The target is a bacterial putative restriction endonuclease domain-containing protein.

Target sequence: MRWSEVLQDKSLRELPYKIELNEYGKIVMTPASNRHGYLQSKISYMLRQNVPDGEVISECAIDTEKGVKVADVAWCSDKFMTAHGFETPYSEAPEVCVEILSPSNSHQEMKDKMALYFQRGAKEVWLVSERGEVRYFDSQGERERSLLDFRIIL

Starting minibinder sequence: NDDEELGFRLIVLTHRVDEENDRVIIDISFRYDDGSIISFIFIEPDVGAVADIVEAARLLARRIARARAQ

Computed backbone of the complex, before any changes:
Amino acid sequence: MRWSEVLQDKSLRELPYKIELNEYGKIVMTPASNRHGYLQSKISYMLRQNVPDGEVISECAIDTEKGVKVADVAWCSDKFMTAHGFETPYSEAPEVCVEILSPSNSHQEMKDKMALYFQRGAKEVWLVSERGEVRYFDSQGERERSLLDFRIIL
Amino acid sequence: NDDEELGFRLIVLTHRVDEENDRVIIDISFRYDDGSIISFIFIEPDVGAVADIVEAARLLARRIARARAQ
């Protein structure tokens, strides 16, 4: 199944599930909690309020080597927006991709997902726990602070 | 039964327990009369969800069939 077909399907979009495609074109359905939705909304708001440039996208679809992955929140530079507009899914990853951890995620899956975003050009990935703890990563490893010069407190 | 009246049928239903990550992975596929296949992977916290997930997936497949008929 292609991502354009997922987007056209009203039944899929109305469910309380995060939807992705794997490398075999299967629809991967991961349950979404109110806690996850709260954190996603709060992170989006805080990025938009505290980072003066670029755009913030929730549920940002990125075409990767392992299918279409959806970043819970993405920050896109003005340069990225000029180059890519609202292409869906994006062929390159926005500079900052945020993943909110849920019980349904394995540690290995999240490591693989970060690697896919970096391979697609992401500069930084945030891993956010359900408790609101934020960890910042680049392609070299974990770092103490974000490249956005903004410390989020959740 | 009702699914075949709407032009689809279940062709794959499997699940496995991923004990390392404390979850169940449920693989469900439907074939439609036009020959197309829609495949789902549901990731759930325990096997107790399997029956409910099968029913949810059937409802999804039914809605897709109805949308295609229009």
């Amino acid at each position: 199944m292609r991502w354009s077909e997922v987007l056209q399907d009203k039944s899929l979009r109305e469910l309380p599930y995060k939807i992705e495609l794997n490398e075999y074109g299967k629809i991967v359905m991961t349950p979404a909690s109110n806690r996850h939705g709260y954190l996603q909304s709060k992170i989006s708001y805080m990025l938009r309020q505290n980072v003066p440039d670029g755009e913030v996208i929730s549920e940002c679809a990125i075409d990767t080597e392992k299918g279409v992955k959806v970043a819970d929140v993405a920050w896109c530079s003005d340069k990225f927006m000029t180059a890519h507009g609202f292409e869906t899914p994006y062929s390159e990853a926005p500079e900052v991709c945020v993943e909110i951890l849920s019980p349904s995620n394995s540690h290995q899956e999240m490591k693989d997902k970060m690697a896919l975003y970096f391979q697609r050009g992401a500069k930084e990935v945030w891993l956010v726990s359900e408790r609101g703890e934020v960890r910042y990563f680049d392609s070299q490893g974990e770092r103490e602070r974000s490249l956005l010069d903004f410390r989020i407190i959740l | 039964n009702d699914d075949e009246e709407l032009g689809f049928r279940l062709i794959v239903l499997t699940h496995r327990v991923d004990e390392e990550n404390d979850r169940v992975i449920i693989d469900i596929s439907f074939r439609y009369d036009d020959g197309s296949i829609i495949s789902f992977i549901f990731i759930e916290p325990d096997v107790g969800a399997v029956a409910d997930i099968v029913e949810a997936a059937r409802l999804l497949a039914r809605r897709i069939a109805r949308a295609r008929a229009q």

All structures and binding outcomes here are computed predictions, not lab measurements.

The first design makes F40N and F42N in the binder's third strand. Phe40 rests against the target's Leu12, Ile27 and Met29, and Phe42 against its Tyr17 and Met29. The pair scores far below the starting sequence, which remains the baseline. No reliable bound arrangement emerges, probably because two small polar side chains cannot cover this largely hydrophobic patch.

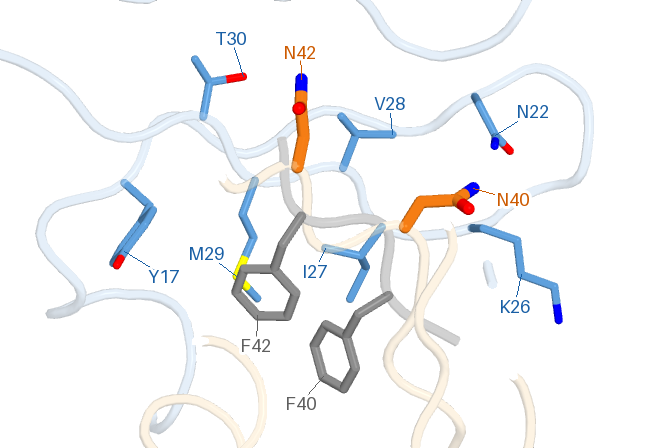
F40N and F42N near target Tyr17, Ile27 and Met29, with old side chains gray, new ones orange and target residues blue. Here and below, any dashes link polar atoms that lie close in one sampled model; the text goes by what most predictions agree on, which may be fewer bonds.

Next come I53W and L60I in the binder's second helix, where Ile53 grazes target Tyr17 and Leu60 meets target Ser11, Leu12 and Leu15. The prediction is about level, and neither is kept. Trp53 now leans on target Tyr17 and binder Ile38 reaches target Ile27, but Ile60 retains only Leu12, so gains and losses may cancel.

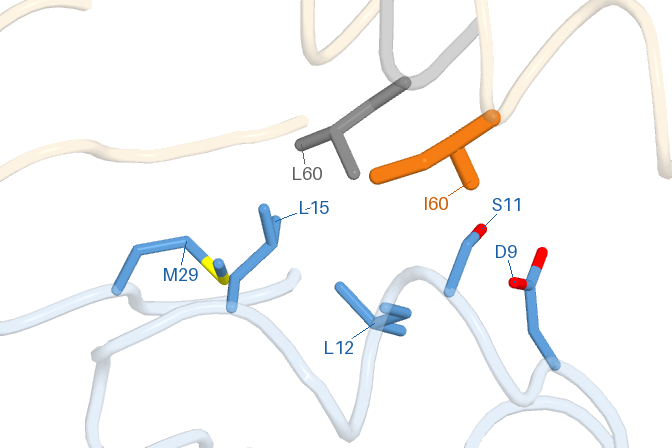
L60I beside target Ser11, Leu12 and Leu15.

S39E and I41V change third-strand residues that both touch target Lys26 and hydrogen-bond to the target's backbone, Ser39 at Ile27 and Ile41 at Ile27 and Met29. Ile41 also touches target Val28. This design roughly ties with the baseline and is set aside. All those contacts persist, as is plausible for strand pairing that runs through main-chain atoms.

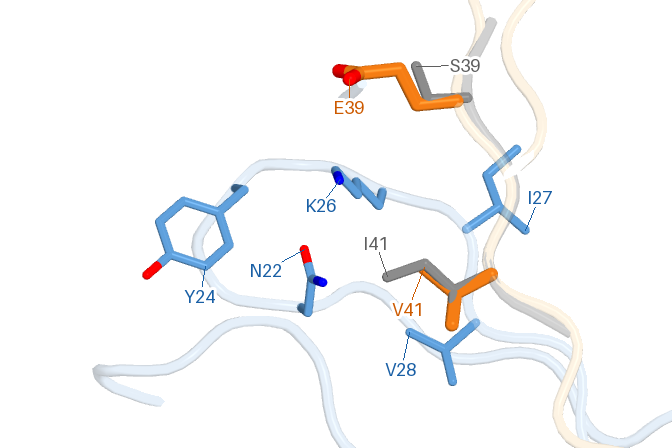
S39E and I41V opposite target Lys26, Ile27 and Val28.

I43N replaces a strand residue that pairs with target Met29 and touches Ser104, while R63Y replaces a helix residue lying against target Ser11. The design comes out behind. Asn43 keeps the pairing and trades the Ser104 contact for a hydrogen bond to target Thr30, and Tyr63 still meets Ser11. The new bond may not repay the cost of stripping water from an amide, though either substitution could be responsible.

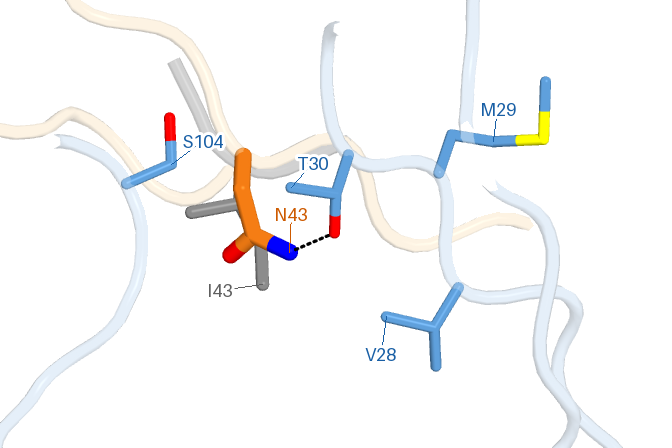
I43N near target Met29, Thr30 and Ser104.

R23E is tried with F40M. The binder's Arg23, in the second strand, forms a salt bridge with target Glu109 and a hydrogen bond to the backbone of target Ser104; Phe40 covers target Leu12, Ile27 and Met29. The result is far inferior by the score, with no dependable placement of the binder. A carboxylate facing Glu109 should be repulsive, but that cannot be separated from losing the aromatic ring.

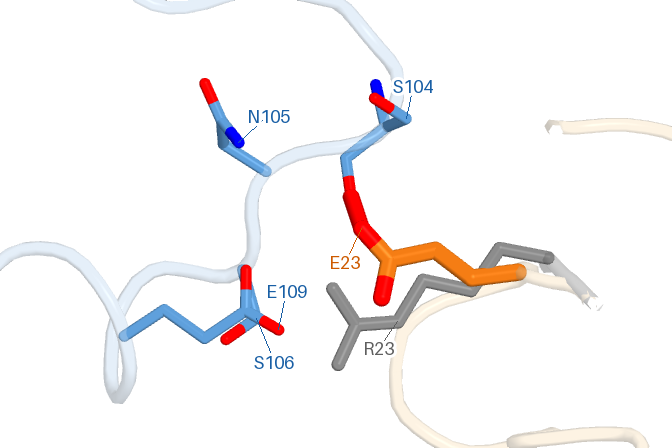
R23E with target Ser104, Ser106 and Glu109.

I41F and I43Y put aromatics on the binder's pairing strand, where Ile41 touches target Lys26 and Val28 and Ile43 touches target Ser104. The prediction puts this far behind. The backbone bonds survive, Phe41 keeps the same partners and Tyr43 shifts to Val28. Two rings may crowd that valine, although the contacts alone don't explain so large a drop.

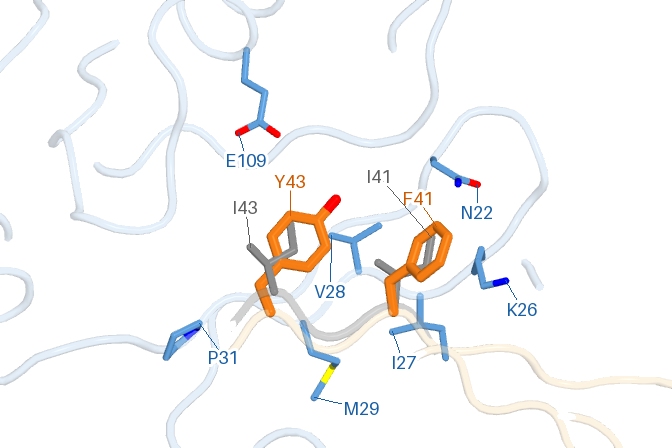
I41F and I43Y along target Lys26, Val28 and Met29.

A49P, in a binder loop, comes with R68F, late in the second helix. Neither original residue has a lasting contact with the target. This design scores far above the baseline and replaces it, carrying both substitutions forward. Phe68 settles against target Met1, Glu5, Asp9 and Leu12, while Pro49 stays clear of the interface. The binder's Ile38, Leu60 and Ile64 gain target Ile27, Tyr17 and Leu12 respectively, as Leu60 leaves Leu12 and the helix releases Ser11. The ring may reseat the helix and proline may stiffen the loop, but their shares are unknown.

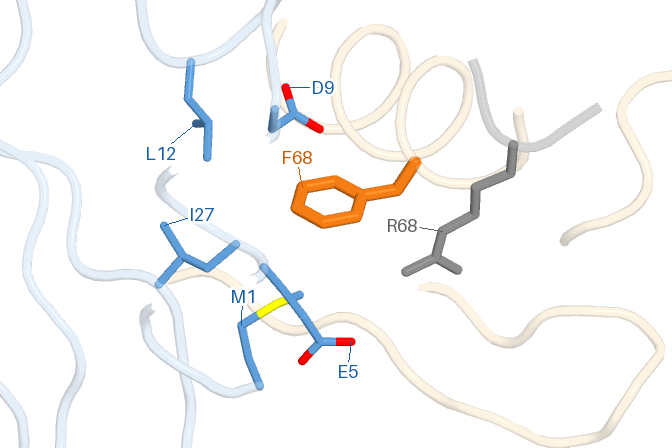
R68F near target Met1, Glu5, Asp9 and Leu12, with the old binder laid onto the new pose.

L13N alters a first-strand residue with no regular target partner, and F68R removes the ring lying on target Met1, Glu5, Asp9 and Leu12. Together they fall far behind in the prediction. Neither new residue holds on to the target, and binder Ile38 loses target Met1 and Ile27, though Phe40 regains Leu12 and Met29. Lost packing at the helix end is a plausible cause, but Asn13 might also disturb the fold.

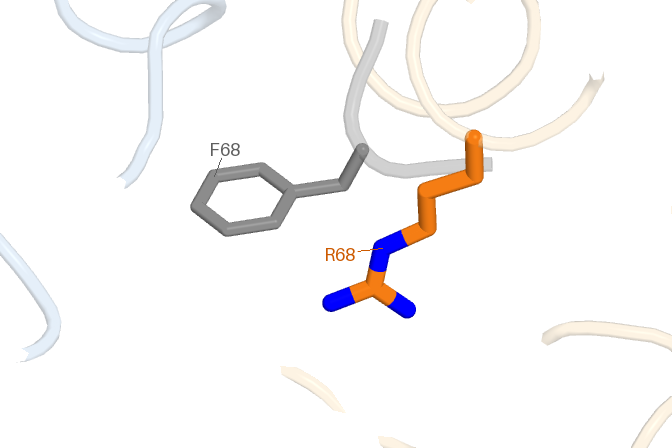
F68R with the old binder laid onto the new pose and no target residue close enough to draw.

F40V shrinks the strand residue now resting on target Ile27, and I64M changes a helix residue touching target Leu12 and Leu15. By the score, the design is inferior. Val40 still meets Ile27, Met64 trades Leu15 for Ile27, and binder Phe68 loses target Glu5. A smaller side chain and a more flexible one may fill this patch less snugly.

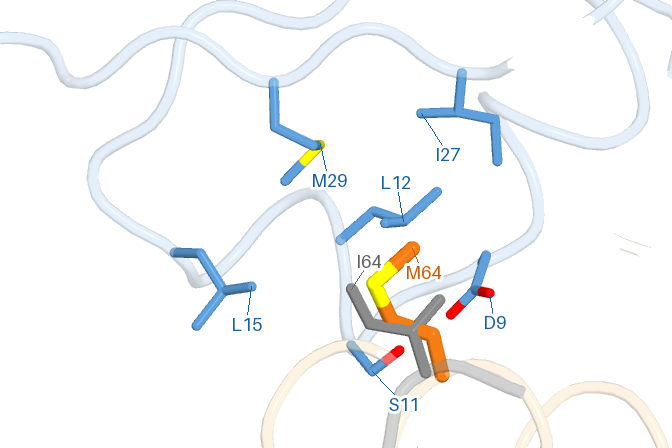
I64M among target Leu12, Leu15 and Ile27.

L13N returns with the loop substitution V47I, both at binder positions without stable target contacts. The score is essentially unchanged, and the baseline stands. Neither new residue engages the target. Asn13 thus looks tolerable, which points to F68R as the cause of the drop when those two were paired.

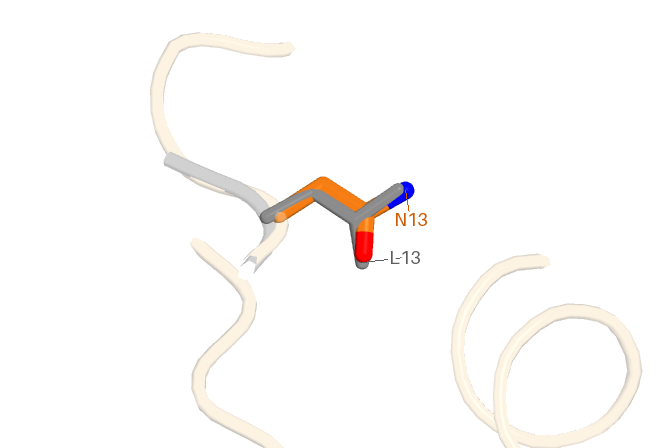
L13N, with no target residue near enough to show.

E55Q and F68R both lie in the second helix, where Glu55 has no consistent target contact and Phe68 covers target Met1, Glu5, Asp9 and Leu12. This combination scores far below the baseline. Gln55 stays off the target, Arg68 only brushes Glu5, and the binder's Ile38, Leu60 and Ile64 lose target Ile27, Tyr17 and Leu15 respectively. Without the ring, this helix seems to slip back toward its starting position.

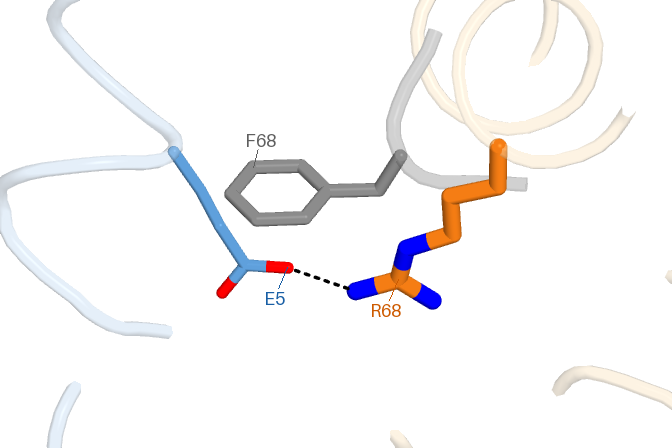
F68R and target Glu5, with the old binder laid onto the new pose.

D46R changes a binder loop residue with no persistent target partner, while F68R again takes the ring off target Met1, Glu5, Asp9 and Leu12. The design comes out ahead and becomes the baseline, carrying Arg46, Pro49 and Arg68. This time Arg68 lies against Met1 and forms a salt bridge with Glu5. Since F68R fared badly with other partners, D46R probably makes the difference. Arg46 has no steady target contact either, so its effect may come through overall charge or loop shape.

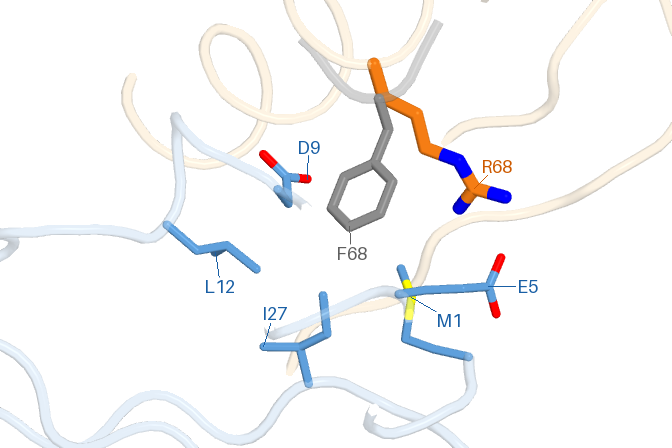
F68R beside target Met1, Glu5 and Leu12.

F42L and E44L act on the third strand. Phe42 contacts target Tyr17 and Met29, while Glu44 hydrogen-bonds to that tyrosine and touches both it and target Pro31. The pair scores below the baseline. Leu42 keeps only Met29 and Leu44 only Pro31, suggesting that leucines cannot replace the aromatic packing and hydrogen bond at Tyr17.

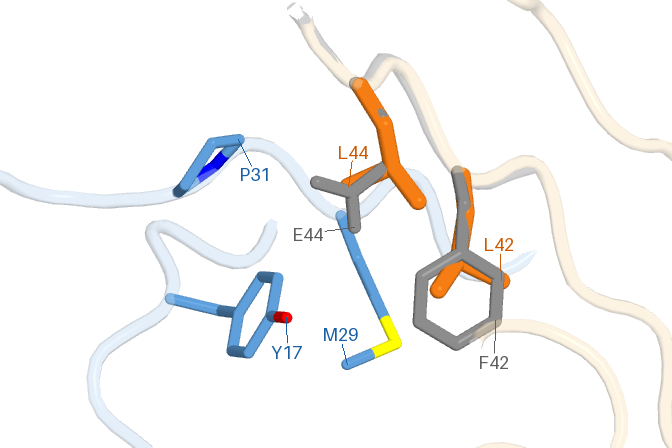
F42L and E44L around target Tyr17, Met29 and Pro31.

I41V trims a strand residue touching target Lys26, and R46D restores the loop's aspartate where arginine has no firm target contact. The outcome is far inferior by the score. Val41 keeps the backbone pairing and adds target Val28, and Asp46 stays unengaged, but binder Ile38 loses target Ile27, and binder Glu44 and Pro45 leave target Pro31. Valine was tolerated earlier alongside S39E, so an indirect effect of position 46 is the likelier cause.

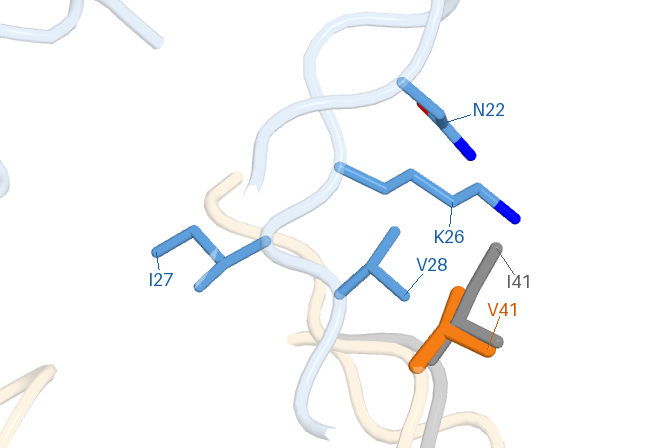
I41V facing target Lys26, Ile27 and Val28.

N21H changes a loop residue against target Ser106, and I43L a strand residue that touches target Val28 and pairs with Met29. The prediction shows no real difference, so neither is adopted. His21 and Leu43 keep the same partners, and leucine presumably fits because it matches isoleucine in size and hydrophobicity.

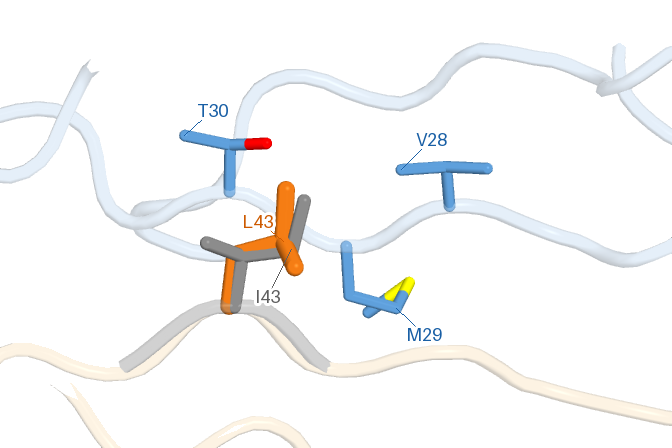
I43L next to target Val28, Met29 and Thr30.

F40K replaces the ring on target Ile27, and A67P a helix residue that just skims target Ser11. This one lands far behind in the prediction. Lys40 reaches target Ile27 and Met29, Pro67 makes no lasting contact, and binder Arg68 loses its salt bridge to target Glu5. A charge in a hydrophobic patch and a proline distorting the helix could each contribute.

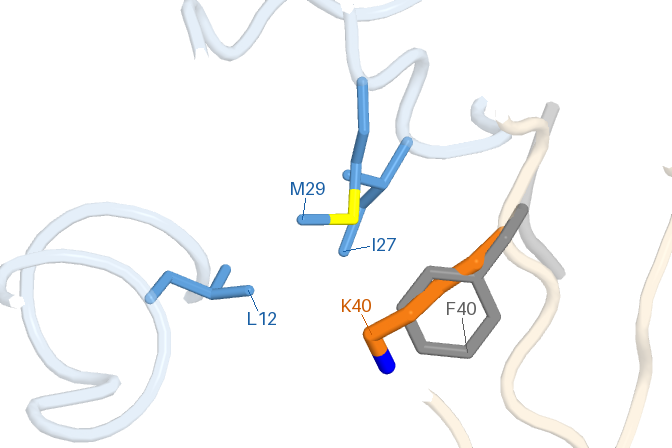
F40K against target Leu12, Ile27 and Met29.

R63L and I64M are neighbors in the second helix, with Arg63 hardly reaching target Leu15 and Ile64 sitting on target Leu12. They score below the baseline. Leu63 has no stable partner, while Met64 spreads over target Leu12, Leu15 and Met29, so lost contacts don't explain the result. Both designs with Met64 trail, hinting that the stiffer isoleucine suits this site, though neither tests it alone.

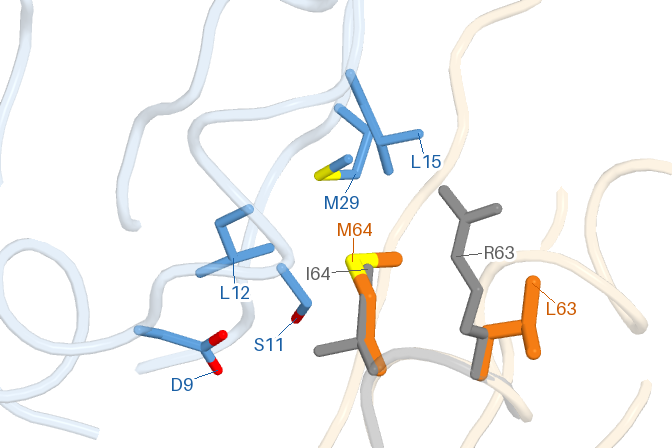
R63L and I64M near target Leu12, Leu15 and Met29.

E44W and P45Q replace two third-strand residues that touch target Pro31, with Glu44 also hydrogen-bonding to target Tyr17. The design comes out far behind. Trp44 meets Tyr17 without that bond, Gln45 moves to target Pro103 and Ser104, and binder Phe42 loses Tyr17. The bulky indole may displace Phe42, and removing proline may loosen this end of the strand.

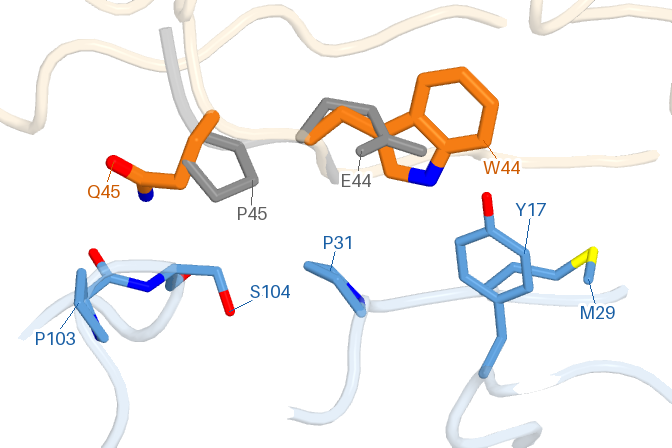
E44W and P45Q with target Tyr17, Pro31, Pro103 and Ser104.

D22A and Y32F alter second-strand residues that have no sustained target contact. The design scores on a par with the baseline and is not kept. The new residues also stay off the target, which probably explains the tie; elsewhere, binder Arg23 gains target Ser104 and Glu44 loses target Pro31.

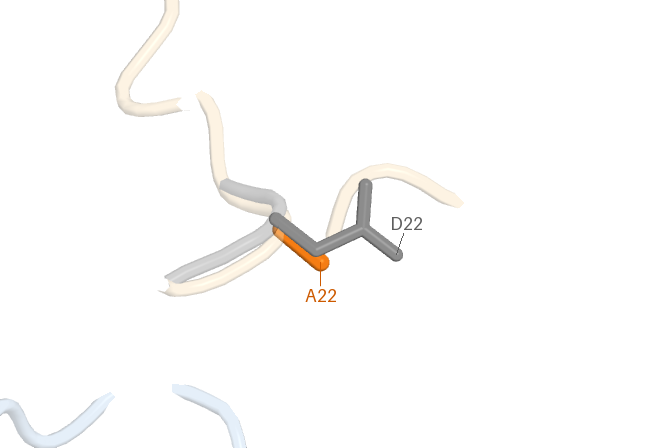
D22A, with no target residue within drawing range.

The best design overall is the one from the D46R and F68R step. It differs from the start only by D46R and A49P, yet scores far above it, with a confidently predicted interface.

Final sequence: NDDEELGFRLIVLTHRVDEENDRVIIDISFRYDDGSIISFIFIEPRVGPVADIVEAARLLARRIARARAQ

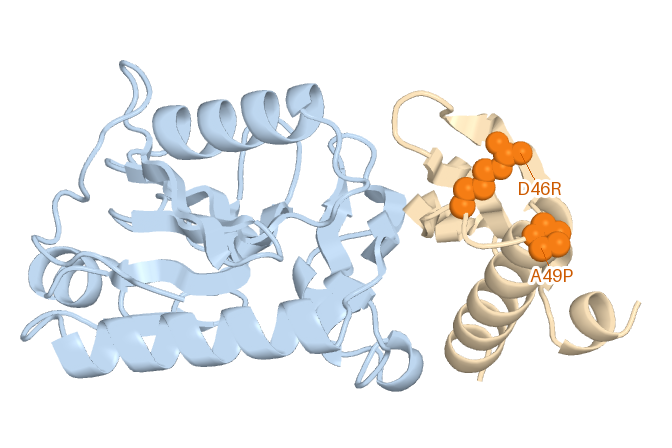
The final complex, with the target pale blue, the binder pale orange and the D46R and A49P side chains as orange spheres.

The predictions favor a binder strand whose residues 39, 41 and 43 pair with the target's backbone at Ile27 and Met29. Medium aliphatic side chains suit binder positions 41 and 43, and phenylalanines suit 40 and 42, over target Ile27, Met29 and Tyr17. Binder Glu44 supplies the hydrogen bond to Tyr17, with Pro45 against target Pro31. Binder Ile38, Leu60 and Ile64 extend the hydrophobic cover to target Met1, Leu15 and Leu12. Around this core, binder Arg23, Asp27 and Arg68 form salt bridges with target Glu109, Lys26 and Glu5.

Positions off the interface appear to matter too: with Pro49 present, position 68 does well as phenylalanine alongside Asp46, or as arginine alongside Arg46. Bearing in mind that every substitution was tested in a pair, the predictions argue against polar or smaller residues at 40 and 42, aromatics at both 41 and 43, an acid at 23, hydrophobic replacements for Glu44, methionine at 64 and proline at 67.